We began with a nanobody against the phosphohistidine phosphatase of Candidatus Tenderia electrophaga. All structures, and every verdict on whether binding rose, fell or held, came from computation rather than experiment.

Target: MKTLLLFRHAKSDWSNDLPDFDRPLNARGHKAAERMGRWMKEAHIQPEWIVSSPARRALDTVQGLRQHLDIPDTLVHFDERLYLADVSTLLEVAAHCPQDMDDIMLVGHNPGLDELLTYLCGPNLPRSKKGKLMATATLAQIGLPDDWQQLTAECGKLQQIIRPGEID

Starting nanobody, numbered sequentially along the chain: DVQLVESGGGLVQPGGSLRLSCAASESLFSKKARAWYRQGPGEQRELVAVILSRGITNYADSVKGRFTISRDNAKNMVYLLMSNLRPEDTAVYYCNRIKGEPWGQGTQVTVSS

Structure prediction before any mutation:
């Protein structure tokens, strides 16, 4: 069985006039990323391979997660295709991950991540009290067939979805 | 049940070389990424090198250019050739897959003049 972890970058800082690609996390975003990393460690959720958007807010999110997750640099990869990726691009990135790895994480952006989660698991998905599927710093864990190259509509089962406001 | 047997460690002078070997009891390890880790005195275990089943390799910065990981899938073996050894390479070396358990006993490498 393959497990796909989807992680939406944490809350970003809009206070500076920066290009979108360069926009960093704000203070709440840094705290949320660190808090989610601690929760993942305590829950024994450890990706074997991370592919992240290279956008500053995704990079900052990965760094926050790694404050608690023991994930070596050699297992973290930045892929420009994940920057604001649509579903077809996200599927292509997942399909090229090593079959050696059973647990991979994609760190990226909405709306692509919401749409990918819905594509893989179907439309009946748990939403937050505010109606969001993947809020910032949300982790979705998806059980998949044992082949990264065979990801088709509704082939996955949502195992859990965790938002930073839902953990204490 | 998977058994991992590391060997090839020893005492060596700075600048010397060693070749570590790892035997695994299960052939399914030939389909997984294989890795060498090391743990120095009082330190956490750290990933040193990774080799994918198709031969792509990656290394920690501290050993890049000095260490070479290789595998023989038919024999279910993985190797670590360590060259130009330094005192800071002194550690117990372990092999495993990524997120693998259990661990073997490891093999001690000591680099000392």
């Amino acid at each position: 069985m393959k497990t796909l972890l989807l992680f939406r970058h944490a809350k970003s800082d809009w206070s500076n006039d920066l290009p979108d690609f360069d926009r960093p996390l704000n203070a709440r975003g840094h705290k949320a990323a660190e808090r989610m990393g601690r929760w993942m460690k305590e829950a024994h959720i450890q990706p074997e391979w991370i592919v992240s958007s290279p956008a500053r807010r995704a990079l900052d999110t990965v760094q926050g997660l790694r404050q608690h997750l023991d994930i070596p640099d050699t297992l973290v990869h930045f892929d420009e295709r994940l920057y604001l990726a649509d579903v077809s691009t996200l599927l292509e990135v997942a399909a090229h991950c090593p079959q050696d790895m059973d647990d991979i994480m994609l760190v990226g952006h909405n709306p692509g991540l919401d749409e990918l989660l819905t594509y893989l698991c179907g439309p009946n998905l748990p939403r937050s009290k505010k109606g969001k599927l993947m809020a910032t710093a949300t982790l979705a864990q998806i059980g998949l067939p044992d082949d990264w190259q065979q990801l088709t509509a509704e082939c996955g089962k949502l195992q859990q979805i965790i938002r930073p406001g839902e953990i204490d | 049940d998977v058994q991992l047997v590391e060997s090839g460690g020893g005492l060596v002078q700075p600048g010397g070389s060693l070749r570590l070997s790892c035997a695994a009891s299960e052939s399914l390890f030939s389909k997984k990424a294989r890795a060498w880790y090391r743990q120095g005195p009082g330190e956490q275990r750290e990933l040193v090198a990774v080799i994918l089943s198709r031969g792509i390799t990656n290394y920690a910065d501290s050993v890049k250019g000095r260490f070479t990981i290789s595998r023989d899938n038919a024999k279910n073996m993985v190797y670590l050739l360590m060259s130009n050894l330094r005192p800071e390479d002194t550690a117990v070396y372990y092999c495993n897959r990524i997120k693998g358990e259990p661990w073997g006993q490891g093999t001690q490498v000591t680099v000392s003049s």

The nanobody sat against several loops and neighbouring strands. Its CDR1 and CDR2 met the target's acidic D100 and D102, its CDR3 reached Q46, E48 and D103, and its framework L47 rested on target P72 and L75. Each mutant was compared with the reference, the best design up to then. Mutations always refer to the nanobody.

## V50P, S53G

In CDR2, V50 grazed target T74 and L75, while S53 hydrogen-bonded to D100 through both backbone and side chain. This mutant was predicted to weaken binding greatly, and no reliable pose emerged. Glycine lacks the hydroxyl, and proline may have distorted the backbone.

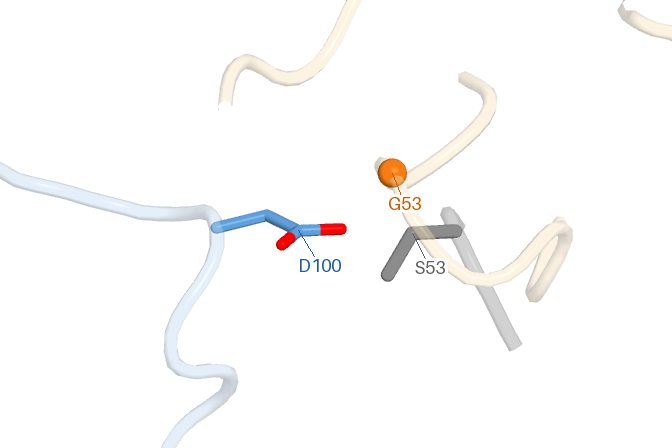
S53G beside target D100, with the old side chain gray, the new one orange and target residues blue. Throughout, dashed lines are the polar contacts of just the one model drawn; the text goes by what most predictions agree on, which may be fewer bonds.

## V50P, I98V

Next, V50P was paired with shortening CDR3's I98, which lay against target E48 and L75. Affinity was expected to fall sharply, with no credible complex. The shared proline became a suspect, though valine may also have lost packing.

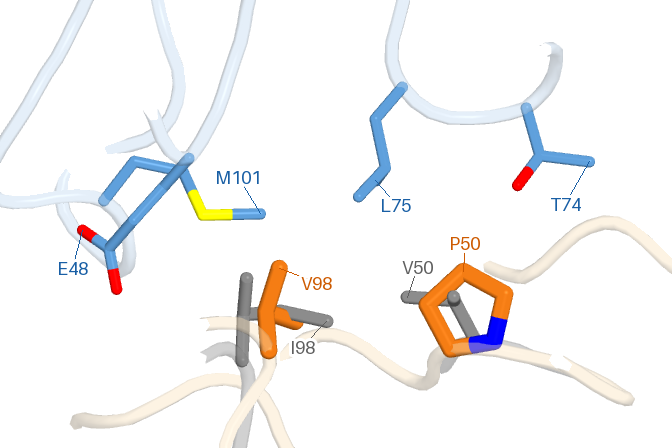
I98V and V50P near target E48, T74, L75 and M101.

## K32M, L52F, N58Y

CDR1's K32 formed a salt bridge with target D102, close to the like-charged K2. In CDR2, L52 rested on target P98 and D100, and N58 hydrogen-bonded to T74's backbone. Replacing all three was predicted to weaken binding severely. The placement was uncertain; losing the salt bridge or crowding position 52 could have been responsible.

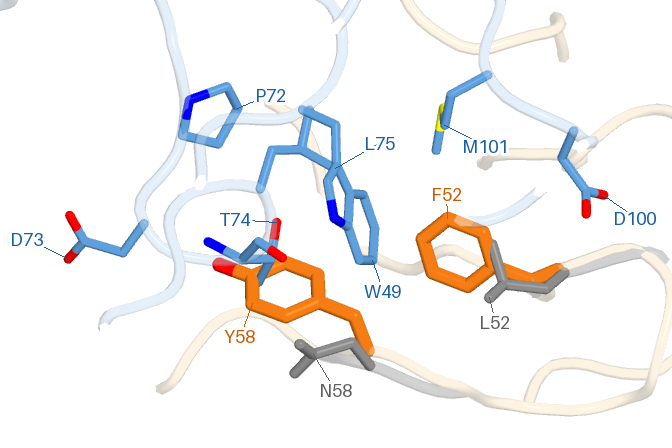
L52F and N58Y, overlaid on the earlier pose, near target W49, T74 and D100.

## S30R, K32R, R34M

Of these CDR1 residues, only K32 had steady target contacts. The mutant was expected to enhance affinity and became the reference. R32 kept the D102 bridge without the close approach to target K2, which plausibly eased repulsion. R30 and M34 made no lasting contact, although indirect effects remained possible. Nanobody L47 shifted from target L75 to T74.

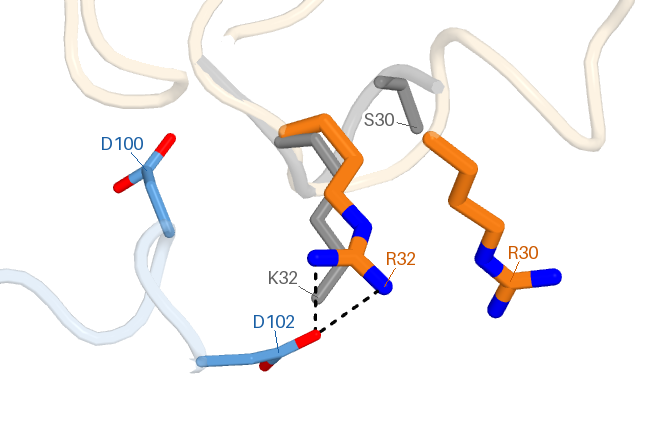
K32R and S30R with target D100 and D102.

## S53N, N58Y, Y59L

In CDR2, S53 held target D100, N58 held T74, and Y59 only brushed T74. Together the mutations were predicted to strengthen binding, and all were carried forward. Y58 now lay against target W49 and H77, and L47 regained L75. Aromatic packing may have outweighed the hydrogen bonds lost, since N53 kept only the backbone bond to D100. L59 remained peripheral.

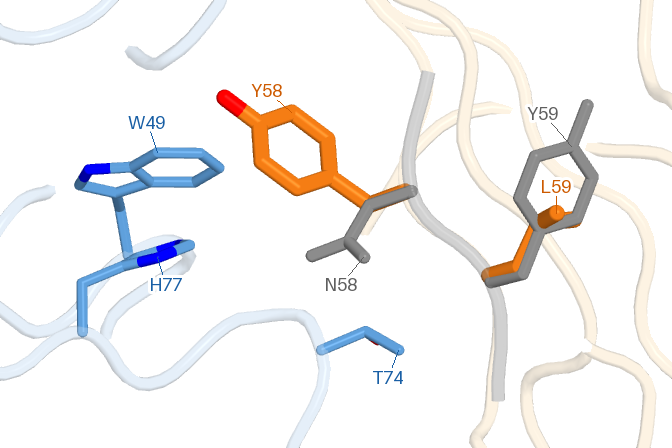
N58Y and Y59L near target W49, T74 and H77.

## L52R, Y58F, I98F

These mutations altered three packing residues: L52 on target P98 and D100, Y58 on W49 and H77, and I98 on E48, L75 and now M101. They were expected to reduce affinity greatly. No dependable pose formed, perhaps because arginine and phenylalanine were too bulky at 52 and 98.

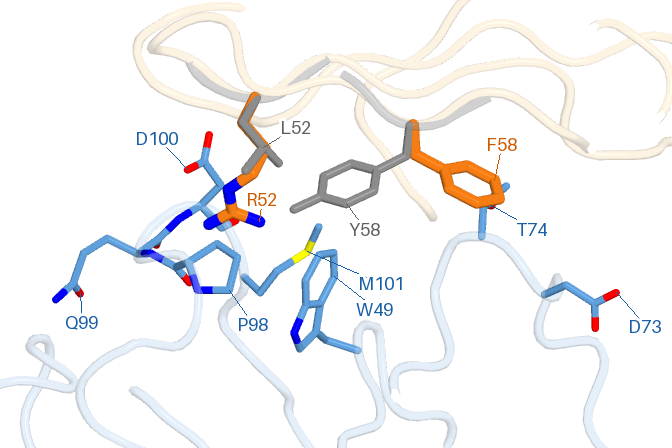
L52R and Y58F, overlaid on the earlier pose, near target W49, P98 and D100.

## V50T, L52V, K99R

Alongside V50's light touch and L52's packing, this mutant changed CDR3's K99, which bonded to target Q46's backbone, lay against E48 and paired with D103. Binding was predicted to weaken. The nanobody took a different pose, with V52 on target Y83 and L84, T50 grazing Y83, and R99 on F21. Even conservative changes had apparently unsettled the original fit.

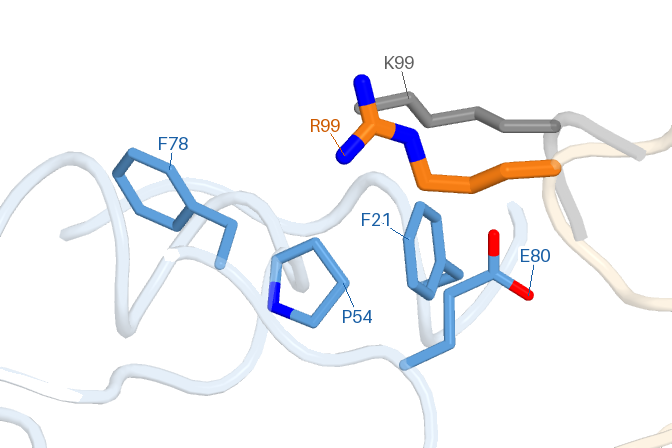
K99R, with the old binder overlaid on the new pose, near target F21, P54, F78 and E80.

## K31I, L52T, N53S

All three residues bordered target D100: CDR1's K31 lightly, L52 by packing, and N53 through a backbone bond. A large loss of affinity was predicted, with no convincing pose. Threonine, smaller and more polar, may have covered target P98 poorly.

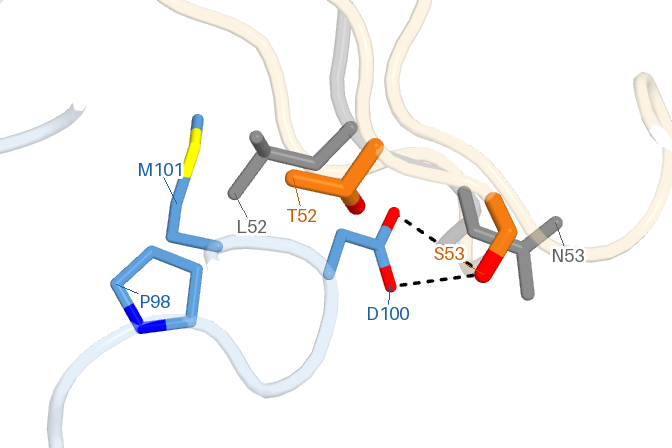
L52T and N53S near target P98, D100 and M101.

## A33I, L59I

CDR1's A33 nestled against target D100 and bonded to it through the backbone, whereas L59 skimmed T74. This pair was expected to reduce affinity drastically. The complex was unresolved, but a branched side chain at 33 could have pushed D100 out of bonding range.

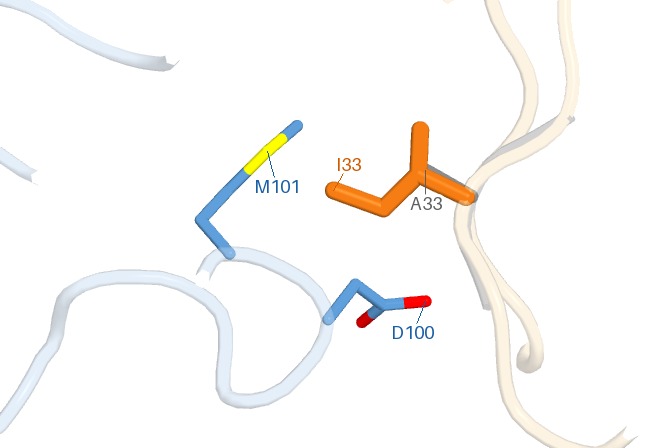
A33I, overlaid on the earlier pose, beside target D100 and M101.

## A33F, Y58V, L59Y

Here A33, on target D100, changed together with Y58, on W49 and H77, and the peripheral L59. Much weaker binding was predicted, without a trustworthy pose. The mutant probably added bulk where space was tight while removing a useful ring.

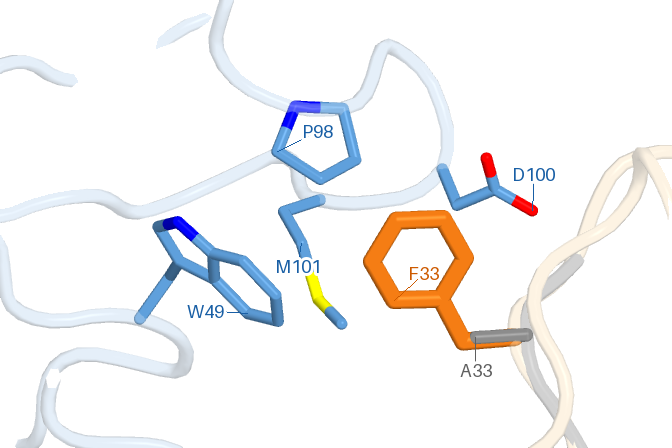
A33F, overlaid on the earlier pose, near target W49, P98, D100 and M101.

## L52F, Y58R, K99R

L52 and Y58 supplied CDR2's packing, and K99 the salt bridge to target D103. Changing them was expected to reduce affinity steeply. No pose stood out, and with three contacts altered, the cause could not be separated.

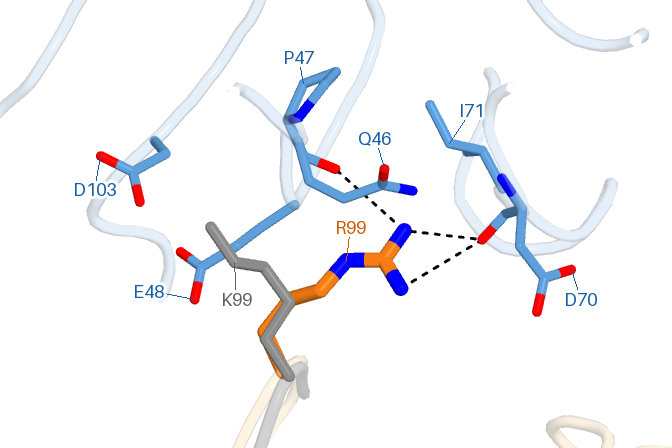
K99R near target Q46, E48 and D103.

## K31Y, A33D, N53L

K31 brushed target D100, while A33 and N53 bonded to it through their backbones. The mutant was predicted to weaken binding heavily and found no settled position. An aspartate at 33 would probably have repelled D100.

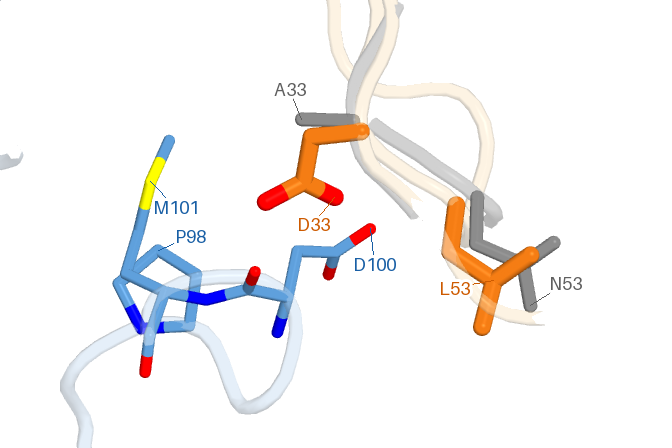
A33D and N53L, overlaid on the earlier pose, near target P98, D100 and M101.

## K31H, A33N, L52Y

Again the original residues surrounded target D100, with L52 also covering P98. Expected affinity dropped far below the reference, and the pose was unreliable. Asparagine carried no charge, so added bulk at 33 or 52 seemed a plausible cause.

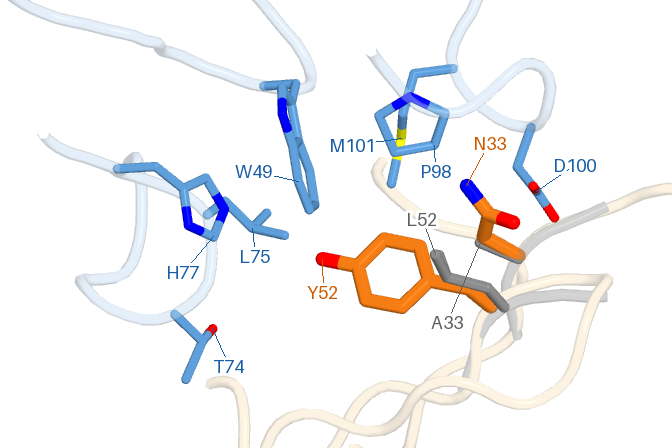
L52Y and A33N, overlaid on the earlier pose, near target W49, P98 and D100.

## R32N, L52S

R32 paired with target D102, and L52 covered P98 and D100. Substituting smaller, neutral polar residues was predicted to weaken binding greatly. No firm pose resulted, consistent with losing both a salt bridge and a hydrophobic contact.

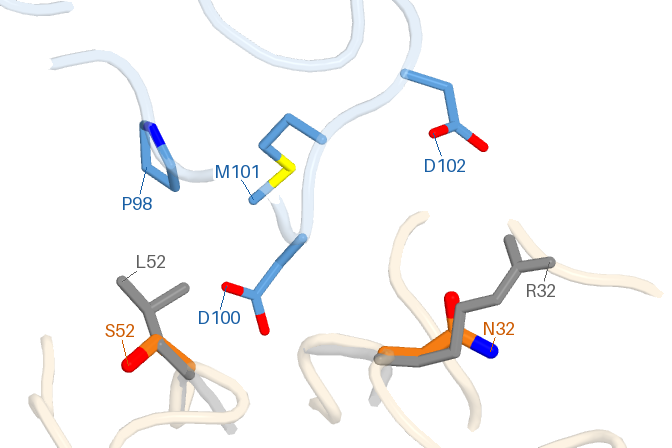
L52S and R32N, overlaid on the earlier pose, near target P98, D100 and D102.

## L52I, Y58R, L59E

In CDR2, L52 touched target P98 and D100, Y58 touched W49 and H77, and L59 grazed T74. The mutant was expected to reduce affinity substantially, although it still docked. I52 met W49 and P98, R58 met W49 and bonded to T74's backbone, and N53 gained P98. E59 stayed marginal. These contacts apparently could not replace the packing lost on D100 and H77.

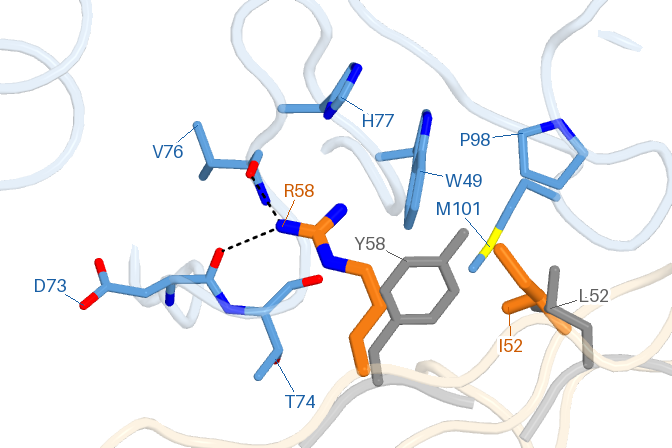
Y58R and L52I near target W49, T74, H77 and P98.

## N53S, L59I

N53 held target D100 by its backbone alone, and L59 lay at the edge of T74. This pair was predicted to strengthen binding and became the reference. S53 restored the side-chain bond to D100, the likeliest benefit, while I59 stayed peripheral and L47 left target L75. Both mutations had appeared in losing mutants, which pointed to their companions there, notably A33I.

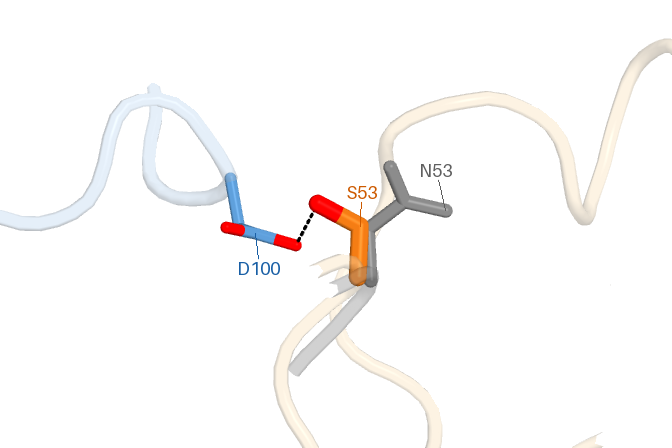
N53S beside target D100.

That mutant was the best overall, differing from the start by S30R, K32R, R34M, N58Y and Y59I. It was expected to enhance affinity greatly over the starting design, though its modelled interface was only moderately confident.

Final nanobody: DVQLVESGGGLVQPGGSLRLSCAASESLFRKRAMAWYRQGPGEQRELVAVILSRGITYIADSVKGRFTISRDNAKNMVYLLMSNLRPEDTAVYYCNRIKGEPWGQGTQVTVSS

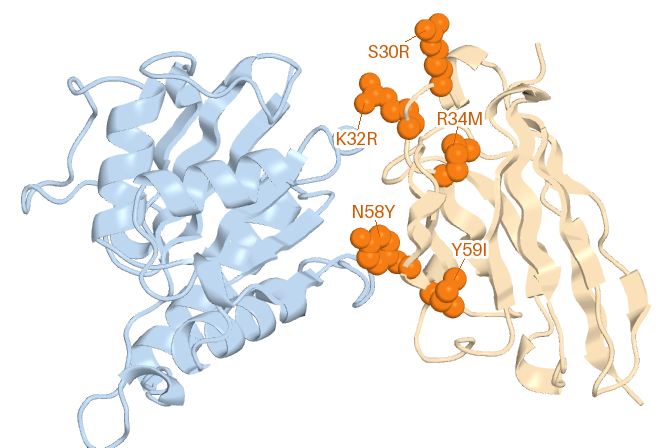
The final complex, with the target pale blue, the nanobody pale orange and side chains differing from the start as orange spheres.

So what did this target want? The predictions favored a close fit around its D100: a small alanine at nanobody position 33, serine at 53 for hydrogen bonding, and leucine at 52 reaching P98. Positive charges flanked this centre, with R32 on target D102 and K99 on D103. Packing completed the interface, with Y58 on target W49 and H77, I98 on E48, L75 and M101, and L47 on P72 and T74.

The predictions disfavored proline at 50, larger or acidic residues at 33, losing the charge at 32, and every replacement tried for L52, Y58, I98 or K99. Because mutations always came in groups, these preferences remained inferences from combinations.